# Redesigning a minibinder for a plant PPPDE protein

The target is a PPPDE domain-containing protein from Mesangiospermae.

Target sequence: MAEEGHKVILNVYDLSQGLARQMSMAVLGKAIEGIWHTGLVVYGNEYYFGGGIKHAPAGSTAYGTPIKVVDLGVTHVPKDVFEIYLQGISPRYTVETYRLLTHNCNNFSNEVAQFLVGATIPDYILQLPNEVMGSPMGAPIMPVIQNLEATLKSGAARQAPRLIRRLLDGFQYFFIE

Starting binder: DDDDEDKKETREELKEAFKSIASALSSSASSSSSIFNTVIRFLATIILADSGLLFELVRRRRRR

Computed backbone of the complex, before any changes:
């Protein structure tokens, strides 16, 4: 008799909250529908990469309301085995390993989906960095991204909301390095 | 609980940041320098949200 499994769902969020769709042609020279963040829903929790591997009750993350919910299939992996698996991959998913274009929340979701159900996440999510880098603004923004990532690794941005405000305001602070 | 309030405040911080960015893009007079600065702000906001750092900073501020 077949044993009941656990449904695996991908929650897709637009980090830009609609701004990318409104402004991408004017700013990038290429139409972009959104900037994607994803979380995997299984065992009643949502798992995601965000300063390490994190989880919260499904639908209750700080990313708000998903713009799309994707059924990825069914896993028969028990929760405790999954949590051991996550511990095993956790050295690859840290603040130090994070890269906006090549090692972000969507790469985590894609790897974990393959473990749970043998499926990849929708390809348009994974291809977004390639579309951005192939746009007219791709080369100019690469140094910006690298500098922002270095700031995260130095821990300076972890201190206070004042530092967040400086980063958000600040061409000047971005180029102090 | 406290985590629920931290998440709510984080979402509100993101919403306000993107409102500010959208306003700056709408009011920018086609200057290349002004647009590039706004792109920097956009990328910083995206990276802070995506990396989980914004939530951690909200959490630390509130957990006093």
């Amino acid at each position: 008799m077949a044993e009941e499994g656990h449904k695996v769902i991908l929650n897709v969020y637009d980090l830009s909250q609609g701004l990318a769709r409104q402004m991408s042609m004017a700013v990038l020279g290429k139409a972009i529908e959104g900037i994607w963040h994803t979380g995997l829903v299984v065992y009643g929790n949502e798992y995601y990469f965000g300063g390490g591997i994190k989880h919260a009750p499904a639908g209750s993350t700080a990313y708000g309301t998903p713009i799309k919910v994707v059924d990825l299939g069914v896993t028969h992996v028990p929760k405790d085995v999954f949590e051991i698996y996550l511990q095993g991959i956790s050295p690859r998913y840290t603040v130090e390993t994070y890269r906006l274009l090549t090692h972000n929340c969507n790469n985590f979701s894609n790897e974990v989906a393959q473990f749970l159900v043998g499926a990849t996440i929708p390809d348009y999510i994974l291809q977004l960095p390639n579309e951005v880098m192939g746009s007219p603004m791709g080369a100019p923004i690469m140094p910006v991204i690298q500098n922002l990532e270095a700031t995260l690794k130095s821990g300076a941005a972890r201190q206070a909301p004042r530092l967040i405000r400086r980063l958000l305001d600040g061409f000047q602070y971005f180029f102090i390095e | 609980d406290d985590d629920d309030e931290d998440k709510k405040e984080t979402r509100e911080e993101l919403k306000e940041a993107f409102k500010s960015i959208a306003s700056a893009l709408s009011s920018s007079a086609s200057s290349s320098s002004s647009i590039f600065n706004t792109v920097i702000r956009f990328l910083a906001t995206i990276i802070l949200a995506d990396s989980g750092l914004l939530f951690e900073l909200v959490r630390r501020r509130r957990r006093r």

Every structure and binding change here is a computer's prediction, and none has been observed in an experiment.

## Mutant 1: K7E and S51K

The binder's Lys7 lies along target residues Ser60 to Ala62, hydrogen bonding to the backbone of Ser60. Its Ser51 rests against the target's Tyr98 and makes a backbone-to-backbone hydrogen bond with Gly51.

With these changes, predicted binding suffers badly, and the binder cannot be placed reliably. Lysine may be too long for a spot where the backbones meet, though the charge reversal at position 7 could also matter.

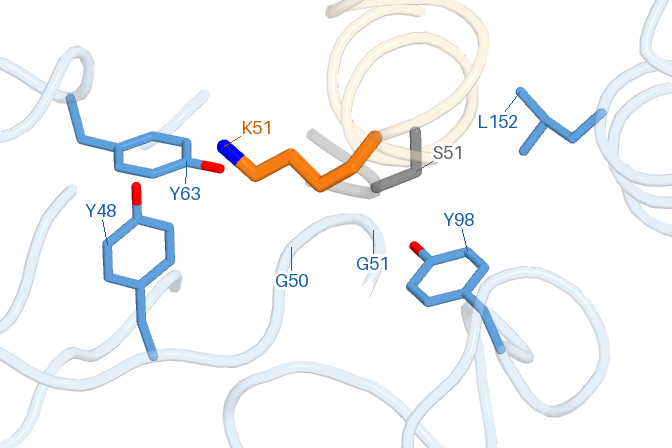
S51K laid onto the earlier design's pose near target Gly50, Gly51 and Tyr98, with the old side chain gray, the new one orange and target residues blue. Each close-up shows one of several predicted models, with close polar atoms joined by dashes; the discussion ignores those that don't recur across predictions.

## Mutant 2: E16R, L25F and L53I

The binder's Glu16 has no lasting partner, while Leu25 touches the target's Met23 and Leu53 its Leu152.

When you put these changes in, predicted affinity rises, and this becomes the working design. Ile53 meets the target's Val95, Leu152, Lys153 and Ala156, and Phe25 reaches Ala26 as well as Met23. Arg16 finds no regular partner. Broader nonpolar contact probably helps, but neither hydrophobic change is tested alone.

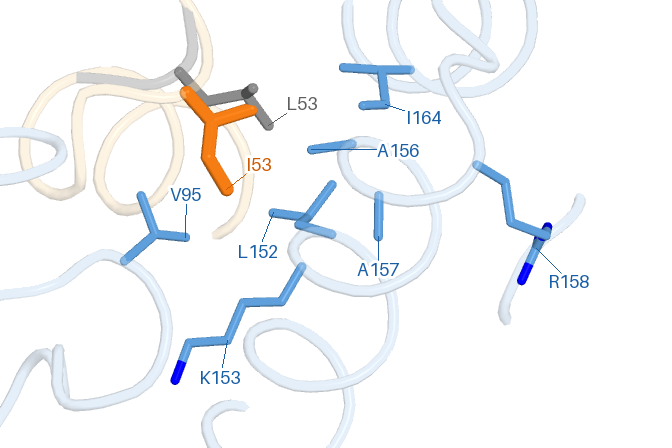
L53I beside target Val95, Leu152, Lys153 and Ala156.

## Mutant 3: R11Q, T45L and I47R

The binder's Arg11 hydrogen bonds to the target's Thr61 backbone, Thr45 touches Leu168, and Ile47 sits among Leu100, Leu148, Glu149 and Leu152.

Modelled recognition is far poorer than in the working design. Gln11 keeps the hydrogen bond, Leu45 meets the target's Phe171 instead, and Arg47 forms a salt bridge with Glu149. That bridge may not repay the cost of putting a charge among leucines, and the binder's nearby Leu43 also loses hydrophobic contacts.

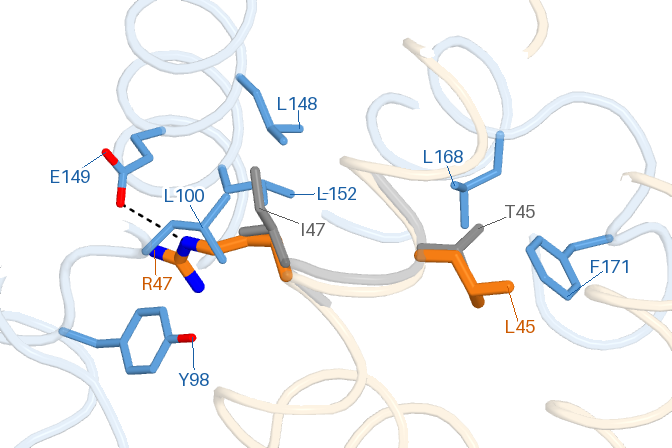
I47R and T45L with target Leu100, Leu148, Glu149, Leu152, Leu168 and Phe171.

## Mutant 4: T10R and R41L

The binder's Thr10 touches the target's Ala62, and Arg41 lies against Gly170.

This mutant looks like a much worse binder in the model, which finds no dependable placement for it. Arginine might crowd position 10, or leucine might miss the backbone hydrogen bonds that Arg41 makes in some other models.

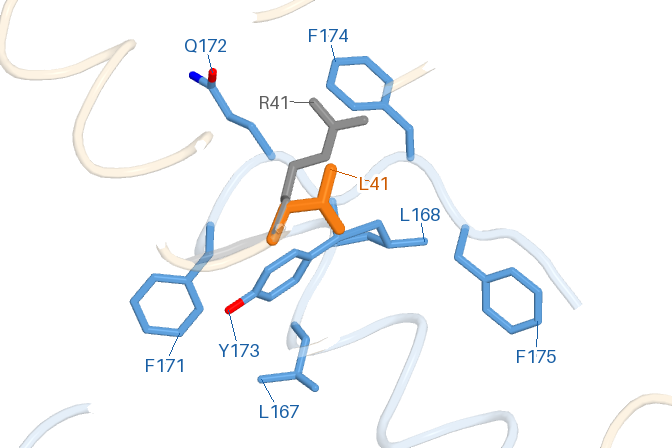
R41L near target Leu167, Leu168 and Phe171.

## Mutant 5: R11M and L48V

The binder's Arg11 contacts the target's Ala62 and bonds to the Thr61 backbone. Leu48 nestles against the target's Leu152, Ile164 and Leu168.

Once both changes are made, the binder is predicted to hold on more loosely. Met11 still touches Ala62 but gives up the hydrogen bond, and the shorter Val48 no longer reaches Leu152. Either loss could explain the drop.

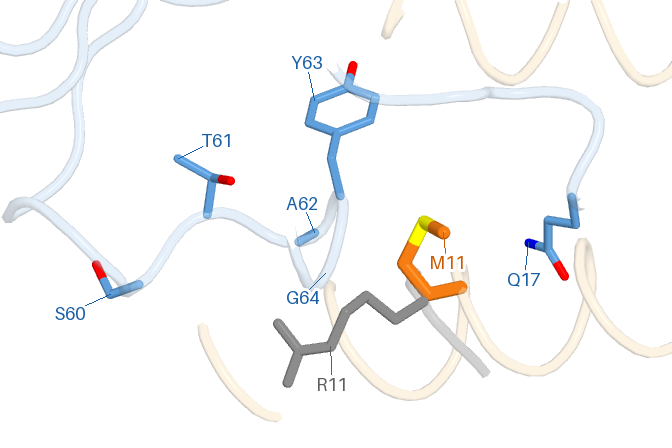
R11M beside target Thr61, Ala62 and Gly64.

## Mutant 6: K7A and F18I

The binder's Lys7 now rests on the target's Thr61 and Ala62, while Phe18 covers Leu15, Ser16, Gln17 and Leu19.

Swap in these smaller residues and the binder ends up stronger in the prediction, so this is the new working design. Ala7 keeps only Ala62, and Ile18 keeps all but Leu15. The binder's Phe25 trades the target's Ala26 for Leu19 and Val27. Less bulk may let the first helix settle better, though the contacts don't show which change matters.

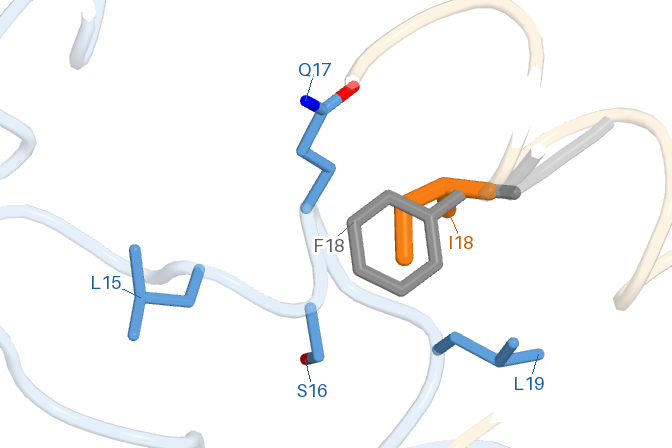
F18I against target Leu15, Ser16, Gln17 and Leu19.

## Mutant 7: E9L and L14H

The binder's Glu9 makes no regular contact, and Leu14 only grazes the target's Leu15 and Gln17.

Predicted binding is essentially unaffected, and neither change is kept. Leu9 finds no partner, while His14 hydrogen bonds to the target's Leu15 backbone. The binder's Phe25 slips off Leu19 and Val27, which may cancel any gain.

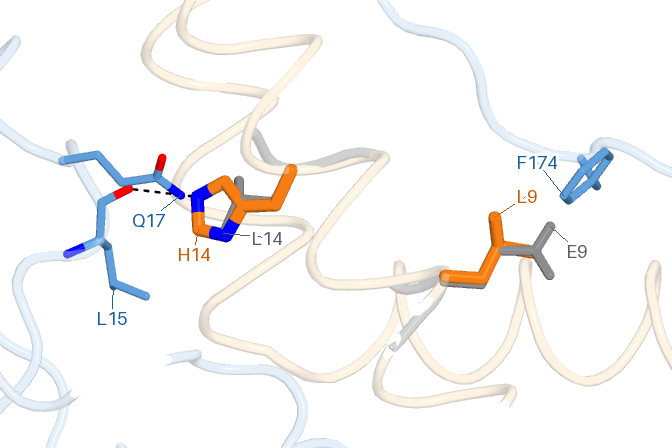
L14H and E9L with target Leu15, Gln17 and Phe174.

## Mutant 8: E13V and A49I

The binder's Glu13 touches the target's Gln172, and the backbone of Ala49 hydrogen bonds to Tyr63.

With both changes in, computed affinity holds, so the working design stands. Val13 meets the target's Phe171, Tyr173 and Phe174. Ile49 leans on Leu15 and Tyr63, but the hydrogen bond disappears. These look like trades of similar value.

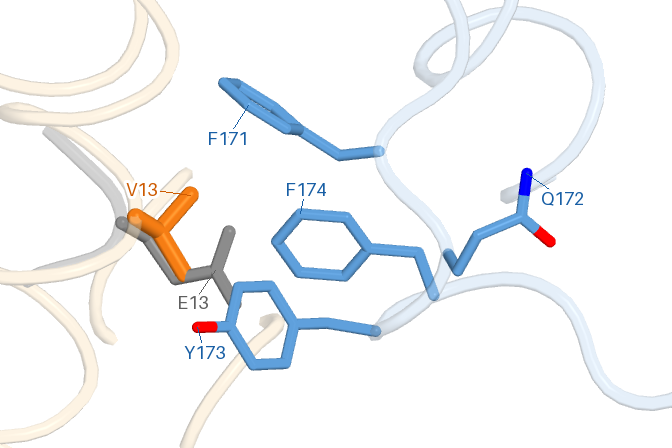
E13V near target Phe171, Gln172, Tyr173 and Phe174.

## Mutant 9: D4E, T38V and A49I

The binder's Asp4 brushes the target's Ser60, Thr38 has no lasting contact, and Ala49 has its backbone bond to Tyr63.

Predicted recognition about equals that of the working design, and nothing carries forward. Glu4 has no regular partner, Val38 picks up the target's Met23, and Ile49 repeats its trade. Extra nonpolar contact again brings no net benefit, perhaps because Phe25 loses Leu19 and Val27 here too.

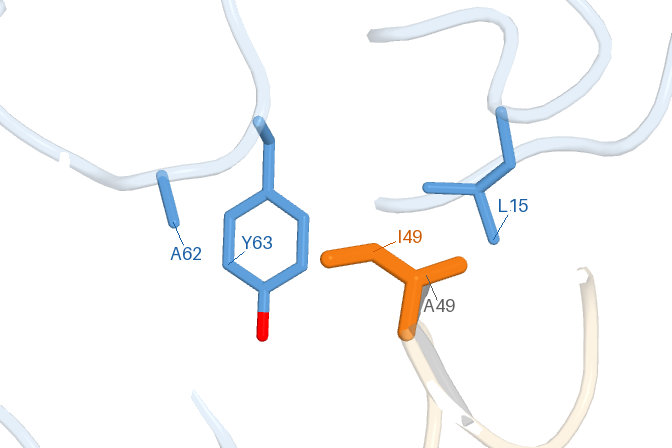
A49I beside target Leu15, Ala62 and Tyr63.

## Mutant 10: L14H and A49I

This pairing replaces the binder's Leu14, lightly touching the target's Leu15 and Gln17, and Ala49, bonded to Tyr63.

It looks like neither a better nor a worse binder in the model, and is set aside. His14 hydrogen bonds to Gln17 and the Leu15 backbone, while Ile49 touches Tyr63 without the bond. New hydrogen bonds may earn little when the same groups could bond to water instead.

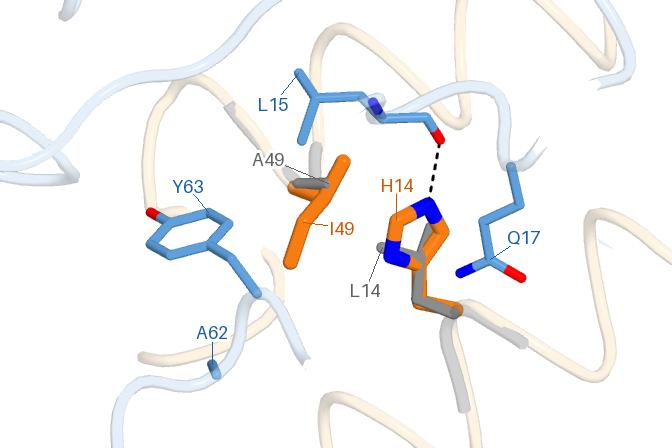
L14H and A49I with target Leu15, Gln17 and Tyr63.

## Mutant 11: A22N and A49L

The binder's Ala22 sits against the target's Leu19, and Ala49 bonds through its backbone to Tyr63.

With these substitutions, the binder is expected to bind far more loosely. Asn22 still touches Leu19, and Leu49 meets the target's Leu15 and Tyr63, much as isoleucine does. Since isoleucine is tolerated, suspicion falls on the larger, polar asparagine facing a leucine, although Leu49's different shape could contribute.

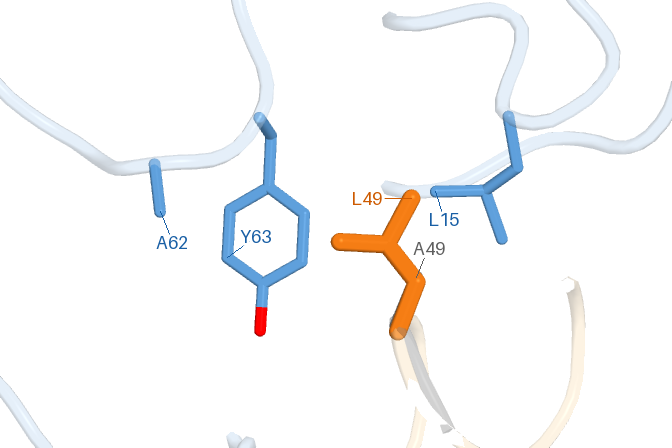
A49L beside target Leu15, Ala62 and Tyr63.

## Mutant 12: A22V, T45E and L57F

The binder's Ala22 touches the target's Leu19, Thr45 touches Phe171, and Leu57 lies against Ile164 and Phe175.

Swap in all three and the prediction is a much weaker binder, with no trustworthy bound arrangement. Glutamate brings charge to a hydrophobic neighborhood, and the other changes add bulk at occupied sites. Any of them could be responsible.

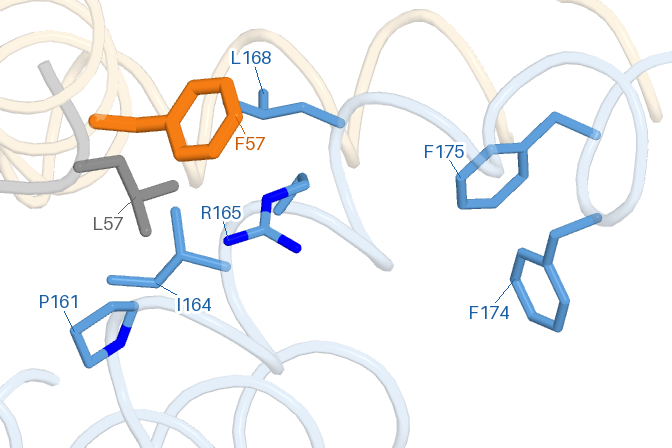
L57F among target Ile164, Leu168, Phe174 and Phe175.

## Mutant 13: I46K, L54S and R64W

The binder's Ile46 fits against the target's Leu15, Ser16 and Ile35, and Leu54 touches Phe171. The terminal Arg64 has no regular partner.

Predicted binding suffers heavily, and the model cannot settle where the binder sits. A charge in Ile46's largely nonpolar site is a plausible cause, as is the hydrophobic surface lost at position 54.

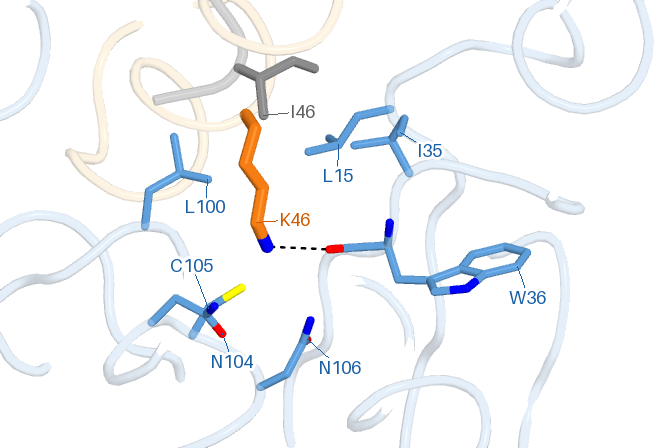
I46K near target Leu15, Ile35 and Leu100.

## Mutant 14: A7S and L54W

The binder's Ala7 touches the target's Ala62, and Leu54 its Phe171.

When you make these changes, predicted affinity falls. Ser7 keeps the Ala62 contact, while Trp54 meets the target's Leu168 instead of Phe171. Tryptophan may fit less well than leucine, and serine is also less favorable in a helix than alanine.

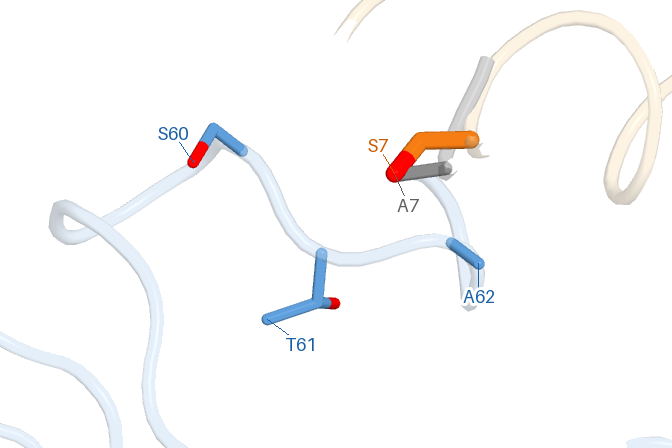
A7S beside target Ser60, Thr61 and Ala62.

## Mutant 15: R16E, T38V and R61A

The binder's Arg16 skims the target's Gly170 and Gln172, Thr38 has no lasting partner, and Arg61 touches Phe174.

Modelled recognition is on a par with the working design, which stays. Glu16 and Ala61 make no regular contacts, and Val38 again meets the target's Met23. Both arginines seem dispensable, hinting that E16R adds little to mutant 2, unless Val38 masks a loss.

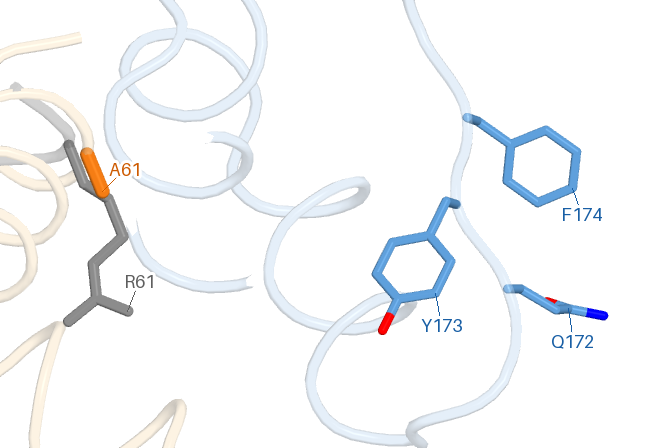
R61A near target Gln172, Tyr173 and Phe174.

## Mutant 16: A22S, T45I and S51D

The binder's Ala22 touches the target's Leu19 and Thr45 its Phe171, while Ser51 bonds to Gly51 and rests against Tyr98.

The model makes this a far worse binder and shifts its position. Ser22 leaves Leu19 to hydrogen bond with the target's Gln22, and Ile45 only grazes Leu168. Asp51 keeps serine's contacts but adds negative charge beside the binder's Asp50. All three positions also change in other heavy losses, so no single cause stands out.

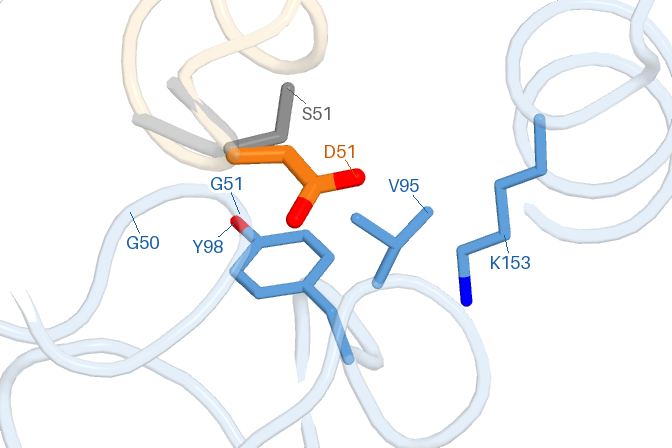
S51D near target Gly50, Gly51 and Tyr98.

## What the target wants

The best design is mutant 6, which carries K7A, E16R, F18I, L25F and L53I and is predicted to bind better than the starting design.

Final binder: DDDDEDAKETREELKRAIKSIASAFSSSASSSSSIFNTVIRFLATIILADSGILFELVRRRRRR

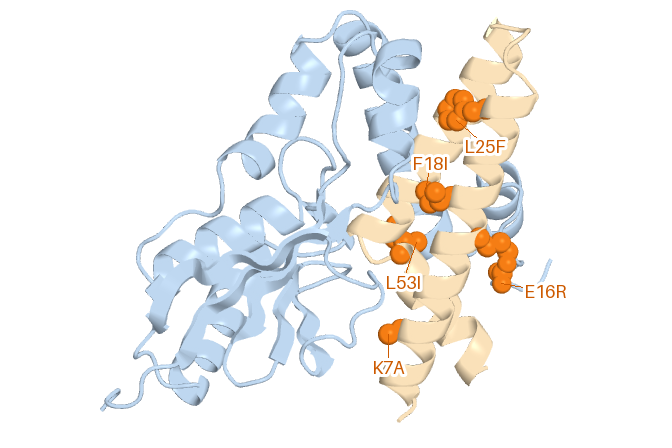
The final complex, with the target pale blue, the binder pale orange and the side chains that differ from the start as orange spheres.

The predictions favor a hydrophobic second helix in the binder. Ile40, Leu43, Ile47 and Leu48 cover the target's helical surface from Ile141 to Leu152, and Ile46 meets Leu15 and Ile35. Polar anchors follow: the binder's Asp50, never varied, hydrogen bonds to the target's His37 and Tyr98, and Ser51 pairs with the Gly51 backbone.

On the binder's flanking helices, the predictions favor alanine at 7, arginine at 11, isoleucine at 18, and phenylalanine at 25 against the target's Leu19, Met23 and Val27. They also favor isoleucine at 53 near the target's Val95 and Leu152, and leucines at 54 and 57 against its Phe171 and Phe175. Binder positions 4, 9, 13, 14, 16, 38 and 61 appear tolerant, as does isoleucine at 49.

The predictions argue against charge at binder positions 46, 47 and 51, and against replacing Ala22 or Thr45, since every such mutant fares far worse. These changes always come with others, so they mark risks rather than isolated causes.